# Interface substitutions in a minibinder against a phage tail assembly chaperone

The target is phage tail assembly chaperone protein E (or 41 or 14), possibly a single domain of it.

Target sequence: MTDSALQTEHEFTLPQGYVDDDGTLHKEGRMRLATAADEIKPLKDPRVQSNSSYLTVVLLSRVVTELGDLETVDPDVIESLFVTDLEFLQSLYEQINTPDDAQSAVPGEASGLEPTGMDAVDDGEAMPGNTTS

Starting binder sequence: SYAEEDRRLVERFVRGELSERELSRRIGELMNDPRRMARFLELLRRRAESPEARELVELAEWLFRNQESWIHRIVLRRVLVELYKVFRREARAQ

Computed backbone of the complex, before any changes:
């Protein structure tokens, strides 16, 4: 029984919230599962190619389908989020769109800094563990 | 050694001979080993003859060089899956 695996939309509440030009605060929203097109088409955007950080902005603007009372969630809305809110959305995106085997090679210590490779700044364990199966 | 294993992986990848489970597992292994991933992409670039395959290889290489966040890693995995599908389709058309 795969009760949780088939949710295509996920509600969320931003930690701080987005304040629009009218001064209205928007905190509650909805993110849908990404399709292959959502992940590939942003890569062809010239703004993404010139600034790799913009990939996150464009991709999130495609999948955040609702944020408060905003008529649309454009890339400029995502760009204007407080850092904590942006990090929250990135974590949610990873959580709902990552297959089981993509989070780590082995489920050991998923919260640790080892072998996830996301911040391999200077770990003496950059060398792979020679076998994983 | 991983070098020989990775060359065989490239052949199976280009020929479309990986199951979904094998593909997912192998991509995950490469995602956690930057030296192996770099070599894998280099070998795939040499095998990418169609415009579709070349474009996806270039996107994968760009993502690999610009892994600023986990979103970049997720998207890299997606691009590799789509590249595999292109190779598989092309291999079957021959």
């Amino acid at each position: 029984m795969t009760d949780s695996a088939l949710q295509t939309e996920h509600e969320f509440t931003l930690p701080q919230g987005y304040v629009d030009d009218d001064g209205t605060l928007h905190k509650e929203g909805r993110m849908r599962l990404a399709t292959a097109a959502d992940e590939i088409k942003p890569l062809k955007d010239p703004r993404v190619q010139s600034n790799s950080s913009y990939l996150t902005v464009v991709l999130l603007s495609r999948v955040v389908t609702e944020l408060g009372d905003l008529e649309t969630v454009d890339p400029d809305v995502i760009e204007s989020l407080f850092v904590t809110d942006l990090e929250f959305l990135q974590s949610l995106y990873e959580q709902i769109n990552t297959p089981d085997d993509a989070q780590s090679a082995v489920p050991g210590e998923a919260s640790g800094l080892e072998p996830t490779g996301m911040d391999a700044v200077d770990d003496g364990e950059a060398m792979p563990g020679n076998t994983t199966s | 050694s991983y070098a020989e294993e990775d060359r065989r992986l490239v052949e199976r990848f280009v020929r479309g001979e990986l199951s979904e489970r094998e593909l997912s597992r192998r991509i995950g292994e490469l995602m956690n080993d930057p030296r192996r991933m770099a070599r894998f992409l280099e070998l795939l670039r040499r095998r990418a003859e169609s415009p579709e395959a070349r474009e996806l290889v270039e996107l994968a290489e760009w993502l690999f060089r610009n892994q600023e966040s986990w979103i970049h890693r997720i998207v890299l995995r997606r691009v590799l899956v789509e590249l595999y599908k292109v190779f598989r389709r092309e291999a079957r058309a021959q």

All structures and effects on binding described here are model predictions, not measurements.

## The binder's fourth and fifth helices and their periphery

Design 1 changes binder tryptophan 62 to phenylalanine and isoleucine 74 to leucine, and scores about level with the starting sequence, which remains the reference. In the fourth helix, Phe62 keeps the tryptophan's contacts with target Val48, Gln49 and Ser52 but loses Leu43. In the fifth, Leu74 rests against target Glu39 and Tyr93, which isoleucine only grazes. Loss and gain may cancel.

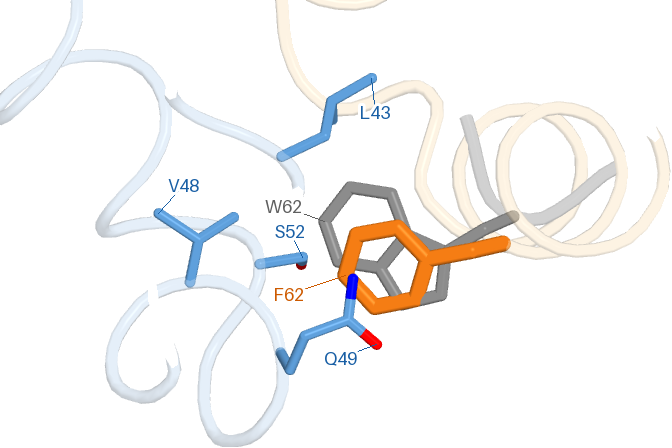
Binder tryptophan 62 (gray) to phenylalanine (orange), with target Leu43, Val48, Gln49 and Ser52 in blue. Here and below, any dashes link polar atoms that lie close in one sampled model; the discussion ignores those that don't recur across predictions.

Design 2, isoleucine 71 to phenylalanine with arginine 78 to tyrosine, is a far poorer predicted binder. In the reference's fifth helix, Ile71 lies against target Thr56 and Gln90, while Arg78 contacts target Ala36 and Ile40 and forms a salt bridge with Glu39. The variant cannot be placed reliably; crowding at 71 or lost charge at 78 could be responsible.

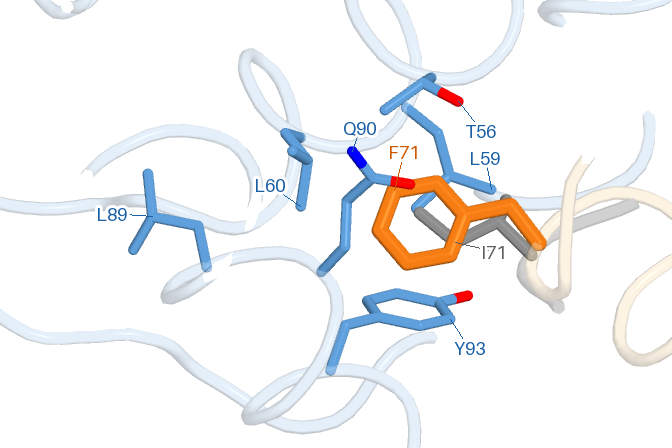
Isoleucine 71 to phenylalanine, superimposed on the reference pose, near target Thr56, Leu59, Gln90 and Tyr93.

In design 3, asparagine 32 to leucine (second helix) and arginine 77 to alanine (fifth) decrease predicted affinity. Neither original residue contacts the target consistently, and Leu32 only brushes target Leu113. The binder shifts, separating its Trp70 from target Tyr93 and its Arg78 from target Ile40, so the effect may be indirect.

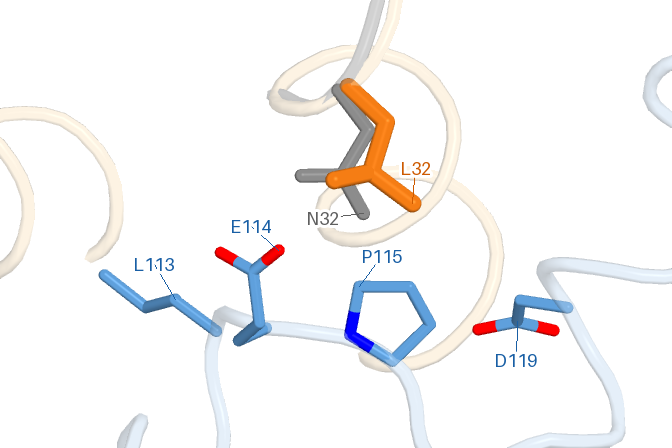
Asparagine 32 to leucine, with the old binder superimposed on the new pose, near target Leu113 and Glu114.

With valine 75 to tyrosine alone, in design 4, the modelled interface deteriorates sharply. Val75, in the binder's fifth helix, sits against target Glu39 and Leu43, whereas the tyrosine variant has no dependable binding geometry. A site that fits a small branched side chain probably lacks room for a phenol ring.

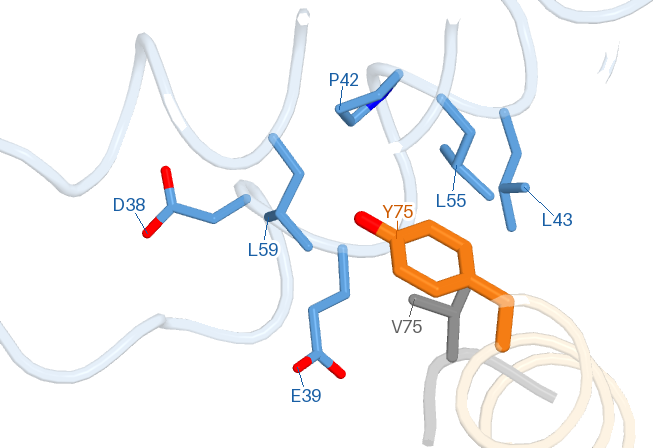
Valine 75 to tyrosine, with target Glu39, Pro42, Leu43 and Leu55.

Design 5 combines asparagine 32 to isoleucine with isoleucine 74 to tyrosine and scores below the reference. Binder position 32 still has no stable partner. Tyr74 replaces a marginal contact with packing against target Glu39 and a hydrogen bond to the backbone of target Asn97, as the binder moves. These added contacts do not explain the decline.

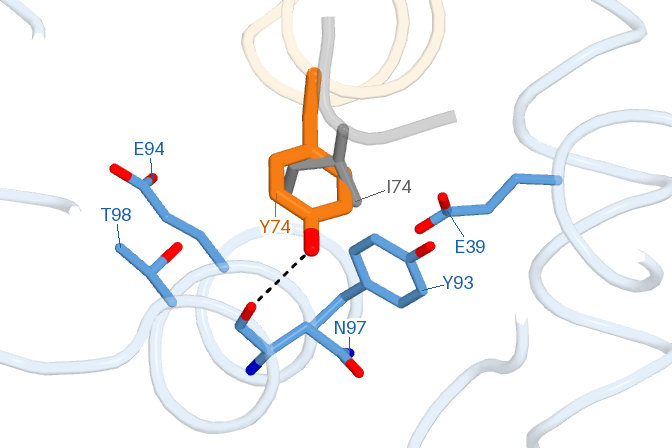
Isoleucine 74 to tyrosine, with target Glu39, Tyr93 and Asn97.

Glutamate 58 to proline, design 6, leaves predicted affinity essentially unchanged and is not retained. Neither residue at this fourth-helix position engages the target steadily. Proline often disrupts helices, but although the binder shifts, no clear penalty appears here.

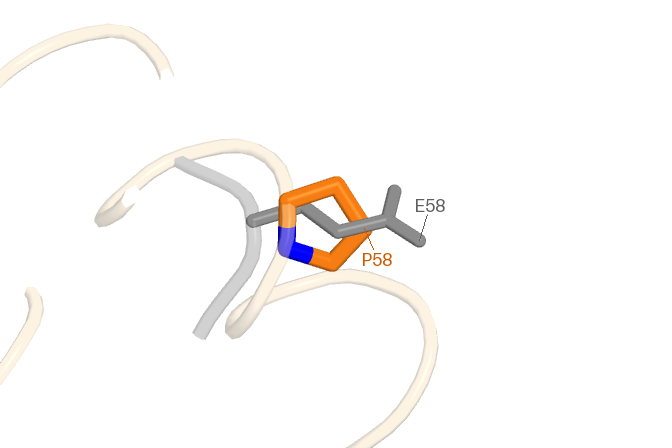
Glutamate 58 to proline, with no target residue near enough to be drawn.

Design 7, glutamate 55 to glutamine with arginine 77 to histidine, is a poorer predicted binder. Glu55, in the fourth helix, forms a salt bridge with target Lys44, which neutral glutamine hardly reaches; position 77 stays disengaged. Binder Ser69 and Ile71 gain contacts with target Thr56 and Leu59, respectively, while binder Trp70 and Arg78 lose target Tyr93 and Ala36. The missing charge pair is a plausible cause, though it is not isolated.

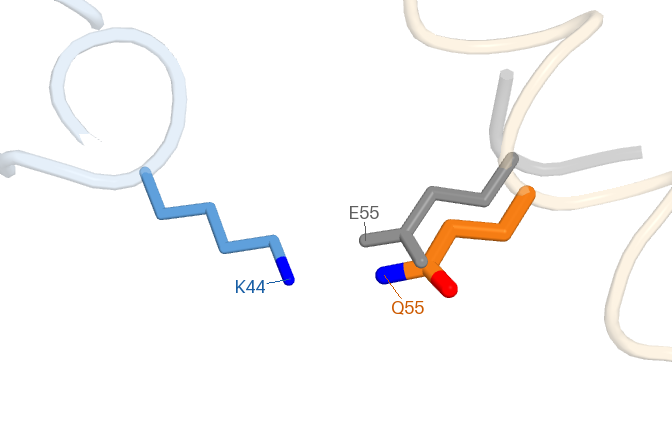
Glutamate 55 to glutamine, beside target Lys44.

## Along the fifth helix

In design 8, tryptophan 70 to leucine improves the modelled interface. At the start of the binder's fifth helix, leucine keeps the tryptophan's packing with target Gln90 and Glu94 but gives up Tyr93. Binder Ser69 now hydrogen-bonds to target Thr56 and Gln90, and binder Glu68 settles against target Ser53. The smaller side chain may let the adjoining loop seat more closely. This design becomes the reference.

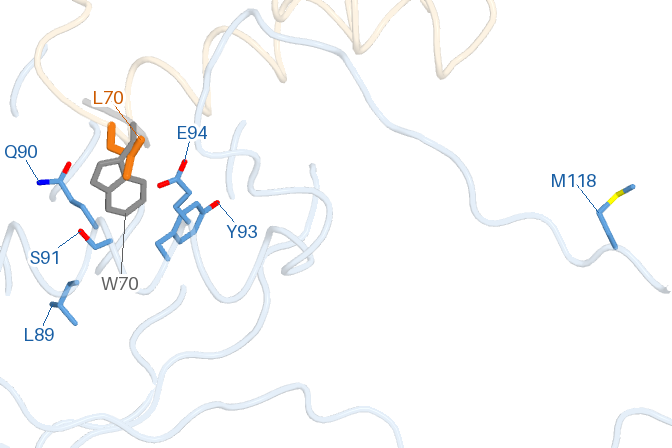
Tryptophan 70 to leucine, with target Gln90, Tyr93 and Glu94.

Design 9 adds isoleucine 71 to serine and glutamate 82 to alanine, and predicted affinity decreases greatly. In the new reference, binder Ile71 nestles among target Thr56, Leu59, Gln90 and Tyr93, whereas binder Glu82 only skims target Ala36. No reliable complex emerges for the variant. Losing hydrophobic packing at 71 is a likely cost, but the alanine may also contribute.

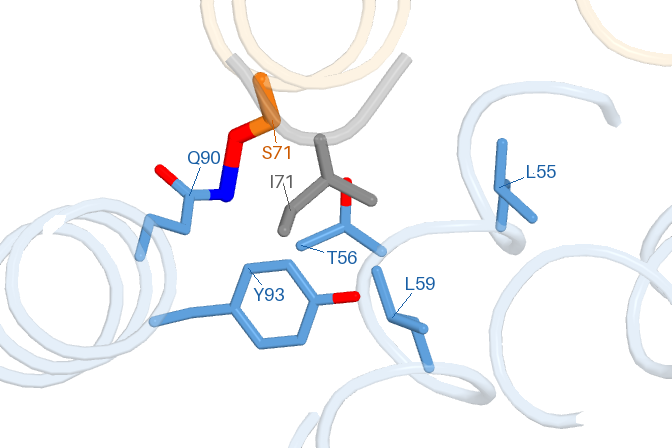
Isoleucine 71 to serine, with target Thr56, Leu59, Gln90 and Tyr93.

Valine 79 to threonine, again with glutamate 82 to alanine, gives design 10, which scores far below the reference. These fifth-helix positions lose only faint contacts, 79 with target Ile40 and Leu43 and 82 with target Ala36. In the shifted complex, binder Arg78 gains a hydrogen bond to the backbone of target Asn97, but binder Glu68 and Val75 lose their packing with target Ser53 and Leu55. The direct contacts hardly explain so large an effect.

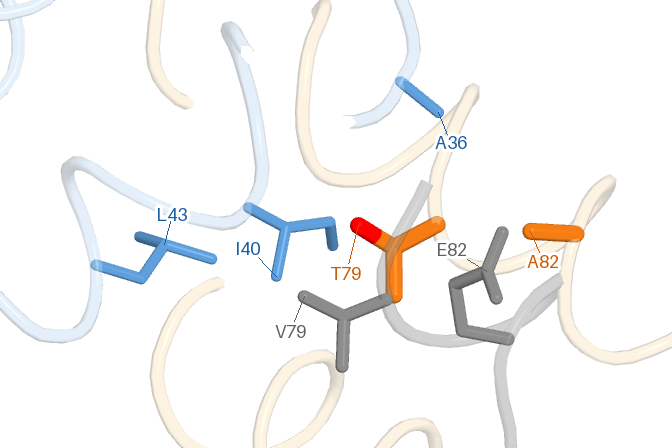
Valine 79 to threonine and glutamate 82 to alanine, with target Ala36, Ile40 and Leu43.

Design 11 carries glutamate 55 to arginine and isoleucine 71 to valine, and its modelled interface deteriorates. Arg55 exchanges the salt bridge with target Lys44 for a glancing contact between like charges. The shorter Val71 retains target Thr56 and Gln90 and picks up Leu55, but loses Leu59 and Tyr93. Either substitution could account for the result.

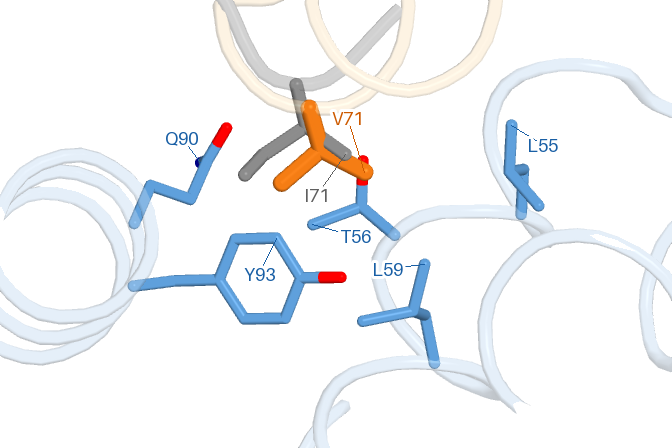
Isoleucine 71 to valine, with the old binder superimposed on the new pose, near target Leu55, Thr56, Leu59, Gln90 and Tyr93.

## The connecting loop and its flanking helices

Design 12, leucine 63 to phenylalanine, is a much poorer predicted binder. Leu63, late in the binder's fourth helix, makes a hydrophobic contact with target Leu43. With phenylalanine the binder's placement becomes uncertain, suggesting that the side chain's shape matters as well as its hydrophobicity.

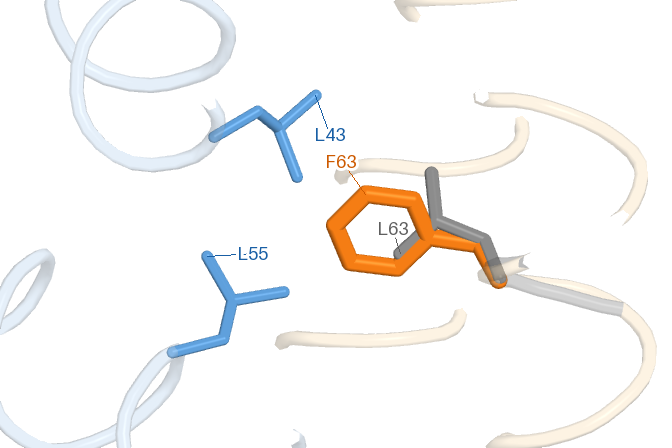
Leucine 63 to phenylalanine, superimposed on the reference pose, with target Leu43 and Leu55.

Asparagine 66 to serine and glutamate 82 to tryptophan together decrease predicted affinity in design 13. In the binder's loop, Ser66 keeps the hydrogen bond to target Ser52 without the asparagine's packing. Trp82 leans on target Ile40, and binder Arg78 bonds to the backbone of target Asn97. However, binder Leu63 and Glu68 no longer pack against target Leu43 and Ser52, losses that may outweigh those gains.

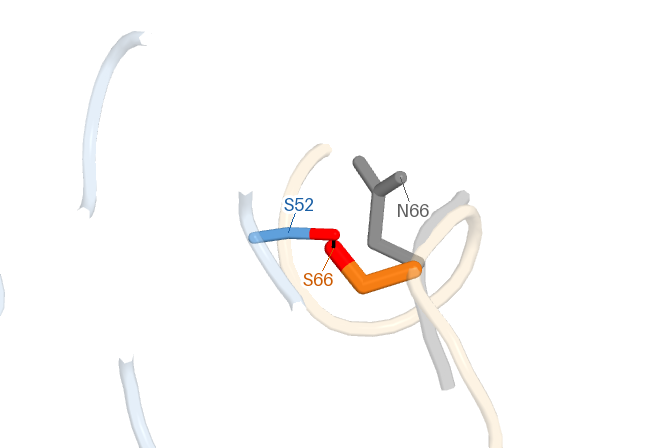
Asparagine 66 to serine, beside target Ser52.

Design 14 changes leucine 63 to tryptophan and scores far below the reference. Where leucine meets target Leu43, the larger indole yields no trustworthy complex. Both aromatic substitutions here are tested alone, which supports the inference that space is limited.

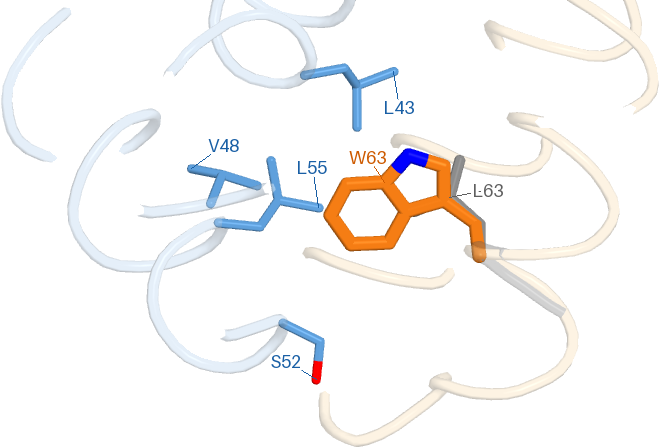
Leucine 63 to tryptophan, superimposed on the reference pose, with target Leu43, Val48, Ser52 and Leu55.

With leucine 70 to tyrosine and histidine 72 to serine, the modelled interface of design 15 deteriorates severely. Tyr70 loses target Gln90 and scarcely meets Glu94. Binder His72, early in the fifth helix, hydrogen-bonds to the backbone of target Ser52 and lies against Leu55; serine keeps only a trace of the latter contact. Binder Glu68 loses packing with target Ser52 and Ser53, and binder Ser69 its bond to target Gln90, although binder Trp62 gains target Gln49. Either substitution may unseat the loop.

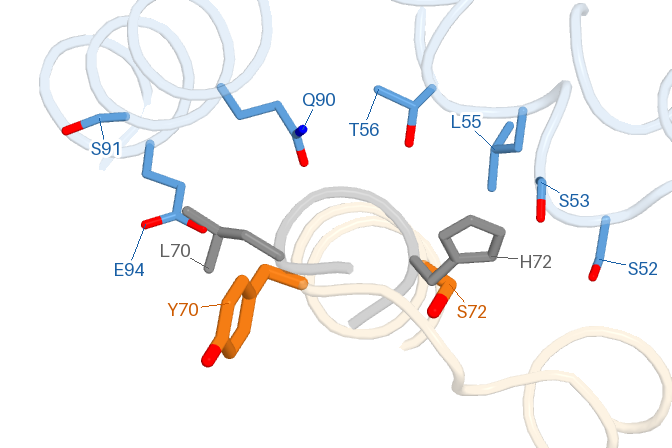
Leucine 70 to tyrosine and histidine 72 to serine, with target Ser52, Leu55, Gln90 and Glu94.

Histidine 72 to tyrosine alone makes design 16 a far poorer predicted binder. Tyr72 contacts the histidine's partners, target Ser52 and Leu55, now packing against and hydrogen-bonding to the backbone of each. Binder Ile71 gains target Leu60, but binder Glu68 and Val75 lose packing with target Ser53 and Leu55. The longer ring may secure its own contacts by displacing its neighbours.

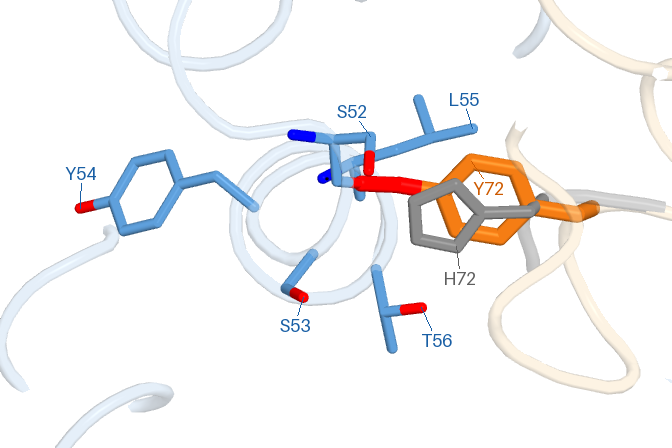
Histidine 72 to tyrosine, with target Ser52, Ser53 and Leu55.

Design 17 introduces glutamate 29 to arginine and isoleucine 74 to arginine, and predicted affinity increases. Position 29, in the binder's second helix, has no lasting target contact with either residue. Ile74 rests against target Tyr93 and Glu94, whereas Arg74 forms salt bridges with target Glu39 and Glu94, lies along Tyr93 and Asn97, and hydrogen-bonds to Thr98 and the Asn97 backbone. Binder Ile71 gains target Leu60, while the loop contacts gained in design 8 disappear. Arginine's reach and positive charge suit this acidic patch and probably explain the gain, although the substitutions are not separated. Both are retained.

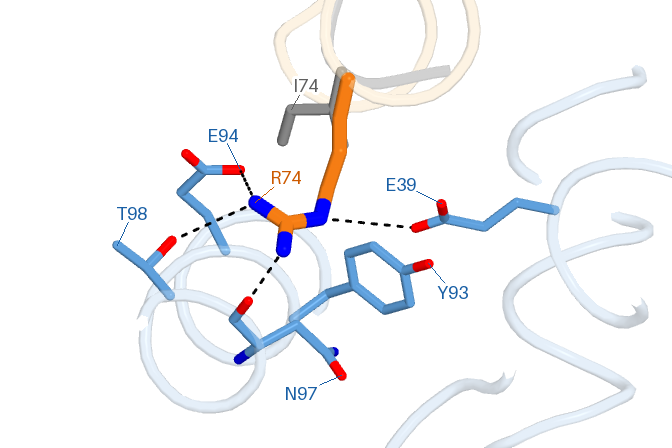
Isoleucine 74 to arginine, with the old binder superimposed on the new pose, near target Glu39, Tyr93, Glu94, Asn97 and Thr98.

## The assembled interface

Design 17 is the best overall and a far better predicted binder than the starting sequence. It carries glutamate 29 to arginine, tryptophan 70 to leucine and isoleucine 74 to arginine. Its interface is modelled with confidence, although binder Glu22 lies near the like-charged target Asp122.

Final binder sequence: SYAEEDRRLVERFVRGELSERELSRRIGRLMNDPRRMARFLELLRRRAESPEARELVELAEWLFRNQESLIHRRVLRRVLVELYKVFRREARAQ

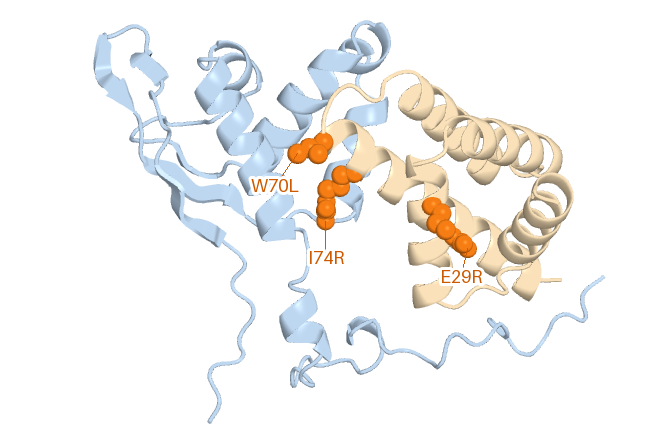
The whole final complex, with the target in pale blue, the binder in pale orange and side chains that differ from the start as orange spheres.

The predictions favor a compact aliphatic centre on the binder: Leu59 and Leu63 against target Leu43, Val75 against target Glu39, Leu43 and Leu55, and Ile71 against target Thr56, Leu60, Gln90 and Tyr93. An aromatic residue at binder position 62 covers target Val48 and Ser52, and leucine is preferred to tryptophan at 70. Around this centre, they favor binder Asn66, Glu68 and His72 as hydrogen-bond partners for the target's Ser52–Ser53 segment, and long, positive side chains at 74 and 78 for the acidic patch of target Glu39 and Glu94.

They most clearly disfavor aromatic rings at binder position 63 and tyrosine at 72 or 75. Paired substitutions argue more tentatively against shrinking or enlarging Ile71, removing the acid at 55, or replacing Arg78, Val79 or Glu82. Extra contacts alone do not ensure higher predicted affinity; they appear most useful when they complement the target's charge and leave the central packing intact.